Editing a minibinder against a 2Fe-2S ferredoxin

The starting design was a 63-residue helical minibinder that rested its second and third helices against the target, a 2Fe-2S ferredoxin from Sutterellaceae.

Target sequence: MPFVTILPNEKLCPQGAKIEVKTGEKLAQSLNKAGINLPHACEYNCACATCHVIVKEGFESLGEPSDDEYDQLDNAFGATSESRLACQTVMGDKDITIEIPKNNRNLVNE

Starting binder sequence: PSEEEIEREIGDEEIFEKMRIRFVMKQSFAQGKSPKDIEINEEDFARFVRENYDYFVRKFGRQ

Co-folded model of the target and the binder:
């Protein structure tokens, strides 16, 4: 089973994390099951970029973004060529490393 | 043409950067390589710009 390494993030995982995930599962769901709750303002409808992550390692092992995901990524703050939306990203067979952006302009609910 | 010449023809740094990002992502999946390992072929990038410029200008364009 592949692993996802999450780089340290002050708000969500201050020391980082490494979790075991299932191939074919959406990345956001895998993170949520492990207690890492990314913002999901559009409830996974691909209508926002609040679940933006940057895949530092293993990017090419993931499936190519749909046109809808590409369109939302164009509006993500700090997007790079390594950017994905966790709610739309399906796990492949290889390990990945992700960075959760610290400035994602989400509405503050807490 | 060089990346500098392509940016000048586009005339908008934000649109240039968005197109470059998308091109590198597409190349990553086409070649099976990490985005950081993609070496931009300037002729291919210029063709990508010609084919997609209107879409990006419509979506992100400023006057």
């Amino acid at each position: 089973m592949p692993f996802v390494t999450i780089l340290p993030n002050e708000k969500l995982c201050p020391q980082g994390a490494k979790i075991e995930v299932k191939t074919g599962e959406k990345l956001a769901q895998s993170l949520n099951k492990a207690g890492i709750n990314l913002p999901h303002a559009c409830e996974y409808n691909c209508a926002c970029a609040t679940c933006h992550v940057i895949v530092k390692e293993g990017f090419e092992s993931l499936g190519e973004p749909s046109d809808d995901e590409y369109d939302q990524l164009d509006n993500a703050f700090g997007a790079t060529s390594e950017s994905r939306l966790a709610c739309q990203t399906v796990m492949g067979d290889k390990d990945i490393t992700i960075e959760i952006p610290k400035n994602n302009r989400n509405l503050v609910n807490e | 043409p060089s990346e500098e010449e392509i940016e000048r023809e586009i005339g908008d740094e934000e649109i240039f950067e968005k197109m470059r990002i998308r091109f590198v992502m597409k190349q990553s999946f086409a070649q099976g390589k990490s985005p950081k390992d993609i070496e931009i072929n300037e002729e291919d990038f210029a063709r990508f710009v010609r084919e997609n410029y209107d879409y990006f200008v419509r979506k992100f364009g400023r006057q």

Along binder helix 2, I21, V24, M25, S28 and F29 covered a surface that included target F59, P65, Y70, T80 and S81, while R22 formed a salt bridge with target D74. The following loop added P35 and K36, and helix 3 faced the acidic target residues D71 and D74. All structures and binding effects here are computed estimates that only experiments could confirm. Each step edited the baseline, meaning the best design so far.

Step 1. The E43D and F56Y variant was predicted to enhance affinity. In helix 3, binder F56 had only grazed target D74, whereas Y56 packed against it and hydrogen-bonded to it, as a tyrosine hydroxyl can with a carboxylate. Position 43 had no steady contact either way, so the tyrosine was the likelier cause, though it was not tested alone. Both edits entered the baseline.

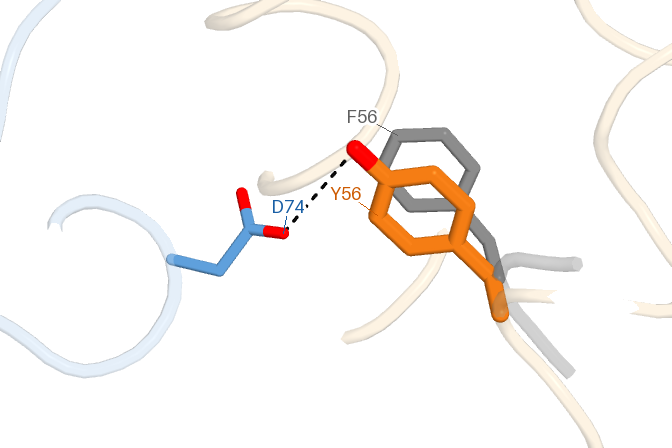
F56Y beside target D74, with the old side chain gray, the new one orange and target residues blue. These views use one predicted model apiece and draw its polar contacts as dashes; the text follows the consensus of the predictions, so the two can differ.

Step 2. With M25L and K26Q, the modelled interaction was disfavoured. Binder M25 had reached target F59, Y70, L73 and S81, but leucine kept only F59 and Y70, while Q26 lay against Y70 as lysine had. Methionine's longer, flexible chain may fill this patch better, although the lost charge at 26 could also have mattered. Neither edit was kept.

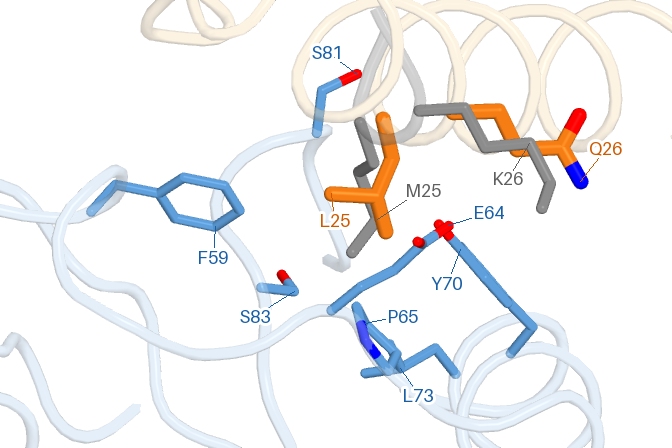
M25L and K26Q among target residues including F59, Y70, L73 and S81.

Step 3. The model suggested that K59R tightened binding. Binder K59 had no steady contact in this baseline, but arginine formed salt bridges with target D71 and D74, packed against them and hydrogen-bonded to the D71 backbone. Since the charge was unchanged, the gain probably came from the broad guanidinium group spanning neighbouring carboxylates. R59 joined the baseline.

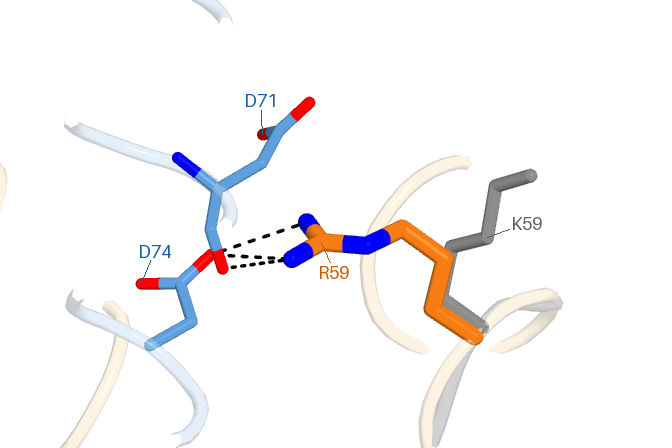
K59R beside target D71 and D74.

Step 4. D37E was predicted to be roughly neutral for affinity. Neither acid at this binder loop position made steady contact with the target, and the baseline kept aspartate.

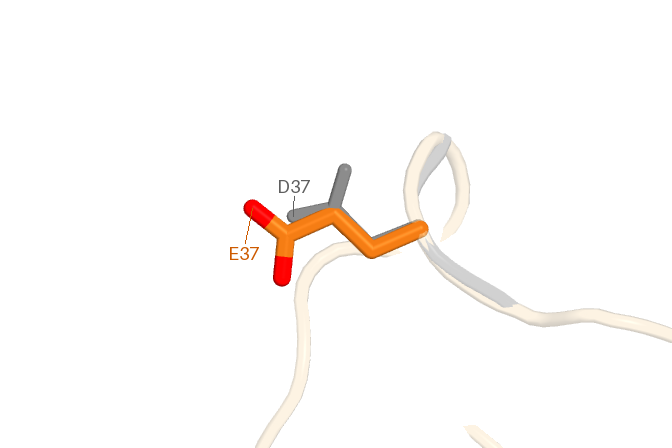
D37E, with no target residue near enough to draw.

Step 5. Under F29Y, the computed interaction was disfavoured. The binder ring still lay on target F59, E60, G63, E64 and P65, and tyrosine added hydrogen bonds to target R84 and the F59 backbone. However, the backbone of binder S34 lost its bond to target E60. Burying a hydroxyl may have cost more than the new bonds repaid, and F29 stayed.

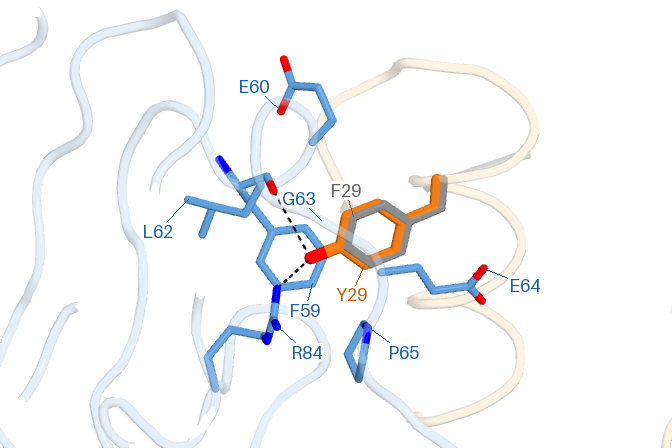
F29Y against target F59, the loop from L62 to P65, and R84.

Step 6. The modelled complex indicated that Y55R loosened binding. Binder Y55 had both packed on target D71 and hydrogen-bonded to it. Arginine offered a salt bridge instead, and the S34 bond to target E60 again disappeared. Opposite charge apparently could not replace the fit of the tyrosine, which was retained.

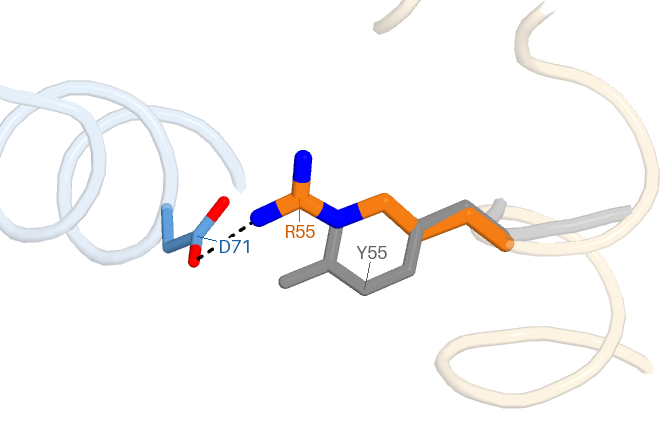
Y55R beside target D71.

Step 7. R20A with P35I was predicted to reduce affinity. Binder position 20 only brushed target S81 before and after. Isoleucine at 35 kept proline's contacts with target S81 and E82 but lost F59, and its binder neighbours S34 and K36 let go of target E60, K56 and E57. Proline may have held the loop in shape, though R20A could have contributed. Both edits were dropped.

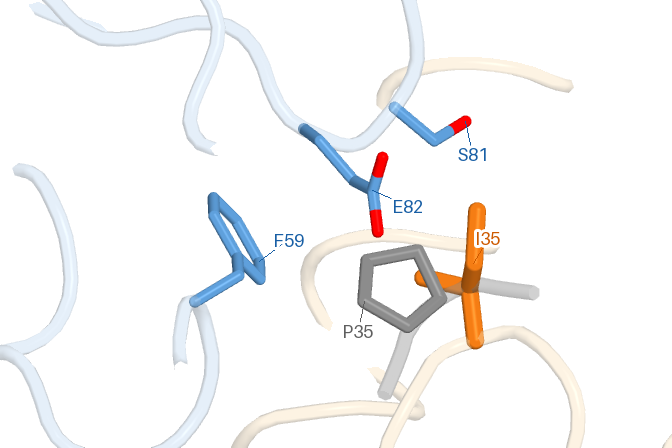
P35I near target F59, S81 and E82.

Step 8. With I21L and R22P, the predicted interaction was strongly disfavoured. Binder I21 had packed on target T80, and R22 had lain against target Y70 while pairing with D71 and D74. The variant could not be placed reliably, so its contacts were unknown. A proline inside helix 2 would plausibly distort it as well as remove the charge, but the leucine's share could not be separated. The baseline stood.

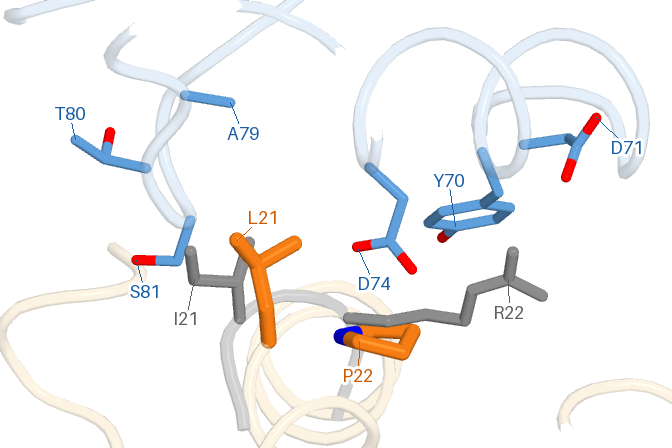
I21L and R22P with target Y70, D71, D74, T80 and S81.

Step 9. The model suggested that F29V with Y55W greatly loosened binding. Of the target surface that binder F29 had covered, the small valine reached only E64. Binder W55 packed on target D71 without tyrosine's hydrogen bond. Either loss could have hurt, and neither edit was kept.

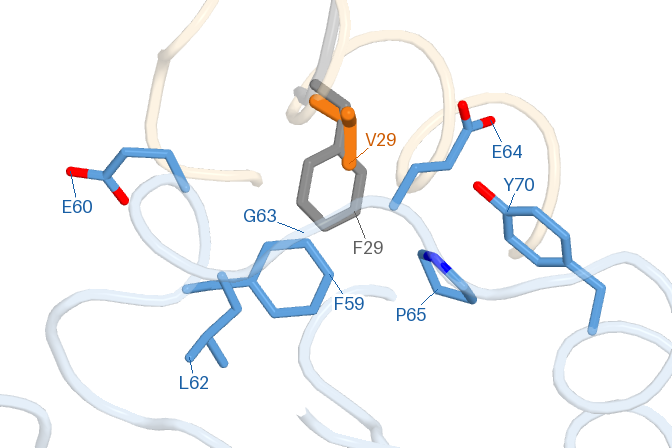
F29V facing target F59 and the loop from L62 to P65.

Step 10. The S28A and F29Y variant was computed to lower affinity. Binder S28 had packed on target F59, which alanine scarcely reached. Y29 again hydrogen-bonded to target R84 but now missed E60. Trimming the neighbouring side chain evidently did not rescue tyrosine, and the baseline was unchanged.

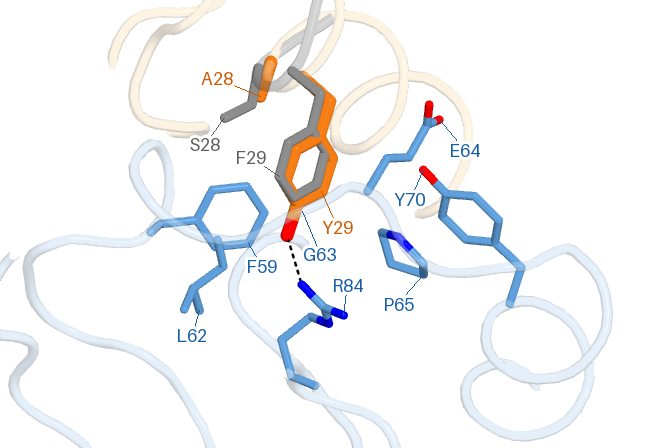
S28A and F29Y near target F59, P65 and R84.

Step 11. With E3M and R62P, the modelled interaction was favoured. Neither binder position, one in helix 1 and the other near the C-terminus, touched the target steadily before or after, so contacts did not explain the gain. Both edits were carried forward.

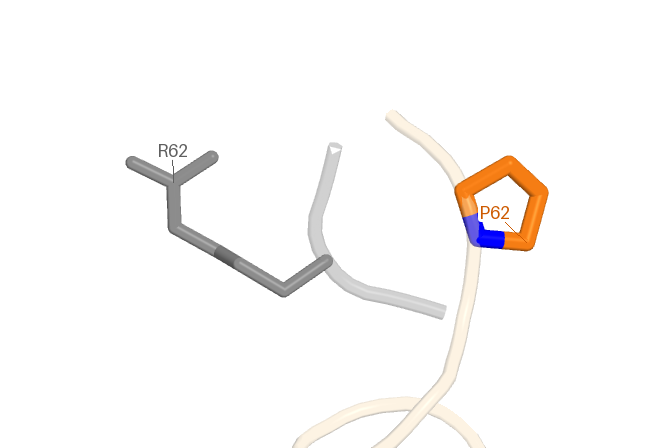
R62P, with the old binder laid onto the new pose and no target residue near enough to draw.

Step 12. The model suggested that E42P left binding about the same. This helix 3 position made no steady contact with either side chain, although the backbone bond from binder I21 to target S81 disappeared. The baseline kept E42.

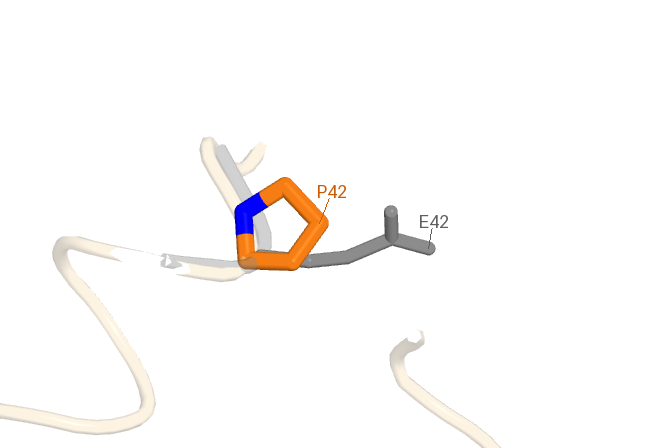
E42P, with no target residue within drawing range.

Step 13. K26F with R59F was predicted to reduce affinity sharply. Binder F26 still lay against target Y70, but phenylalanine at binder position 59 lost all of arginine's hold on target D71 and D74. An uncharged ring has little to offer carboxylates, making this the likelier cause, although helix 2 also lost contacts with target E60, L73 and S81. Both edits were discarded.

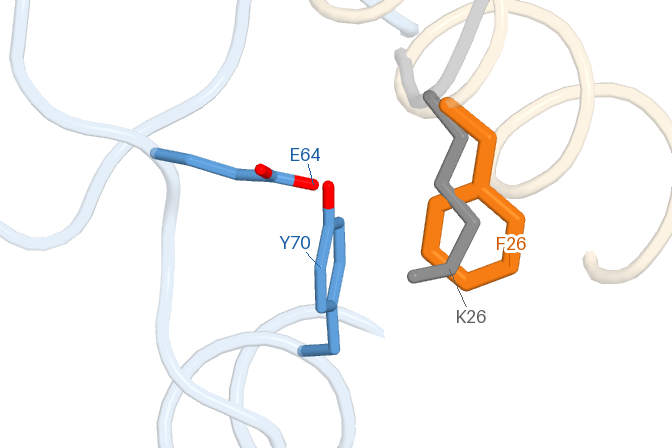
K26F beside target E64 and Y70.

Step 14. Under Y56V, the computed interaction was strongly disfavoured. Binder V56, short and without a hydroxyl, made no steady contact where tyrosine had packed on and hydrogen-bonded to target D74. Binder R22 also lost its bond to the target Y70 backbone, and binder F60 left target N75. This lone edit suggested that Y56 supported the surrounding interface, and tyrosine stayed.

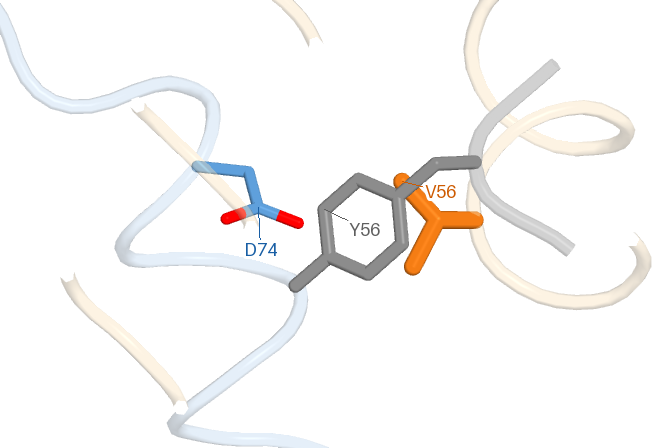
Y56V beside target D74.

Step 15. The modelled complex indicated that K26L with S28R loosened binding considerably. Binder L26 still touched target Y70 and binder R28 still touched target F59, but binder M25 lost F59 and binder F29 lost target E60. The bulky arginine may have crowded this patch, though the change at 26 could share the blame. Neither edit was adopted.

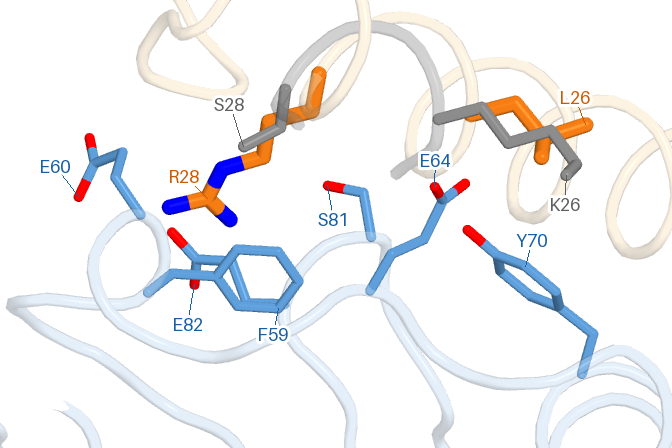
K26L and S28R near target F59, E60, E64 and Y70.

Step 16. K18A with S28R was predicted to cause a large drop in affinity. Binder A18 packed on target D74 but lacked lysine's hydrogen bond to its backbone. Binder R28 gained a salt bridge with target E60, while binder F29 again lost that residue. The repeat pointed toward crowding at 28, although S28R was never tested alone. The baseline held.

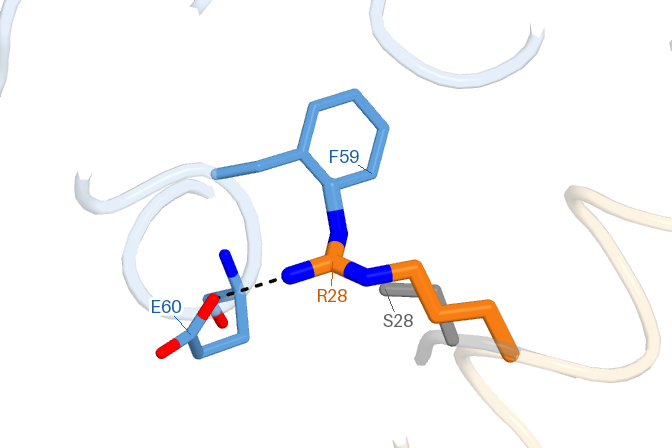
S28R beside target F59 and E60.

Step 17. With I21T and Y55R, the predicted interaction was strongly disfavoured. Binder T21 kept the contact with target T80 and the backbone bond to S81, and now also packed on S81. Binder R55 again traded tyrosine's contacts with target D71 for a salt bridge. Y55R alone had done less harm on an earlier baseline, so the smaller, more polar threonine may have added a cost that its contacts did not reveal. Both edits were dropped.

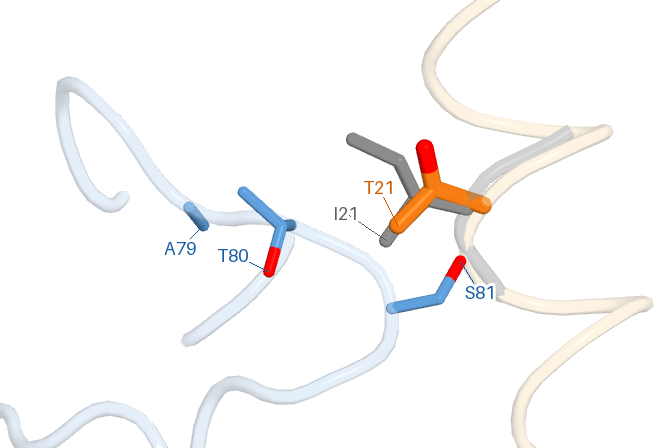
I21T beside target A79, T80 and S81.

The best design overall came from step 11 and carried E3M, E43D, F56Y, K59R and R62P. It was predicted to bind far better than the starting design, with a confidently modelled interface.

Final binder sequence: PSMEEIEREIGDEEIFEKMRIRFVMKQSFAQGKSPKDIEINEDDFARFVRENYDYYVRRFGPQ

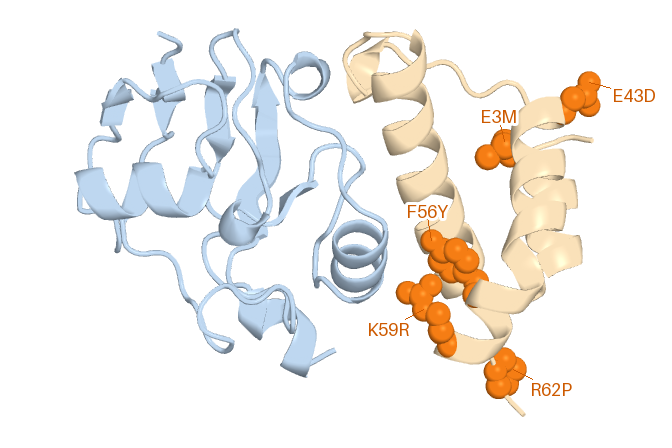
The whole final complex, with the target pale blue, the binder pale orange and side chains that differ from the start as orange spheres.

The predictions favoured a binder that surrounded target D71 and D74 with tyrosines at 55 and 56 and arginine at 59, alongside the original K18 and R22. Each position had its own preference: arginine helped at 59 but hurt at 55, and valine was a poor substitute at 56.

Over target F59, Y70 and the nearby loops, the predictions favoured keeping the binder's close packing, with phenylalanine at 29 and, on the weaker evidence of paired edits, isoleucine at 21, methionine at 25, lysine at 26, serine at 28 and proline at 35. They argued against a hydroxyl on the ring at 29 and, less certainly, against bulk at 28 or proline within helix 2. A new hydrogen bond or salt bridge did not improve predicted binding when it came at the expense of the existing fit.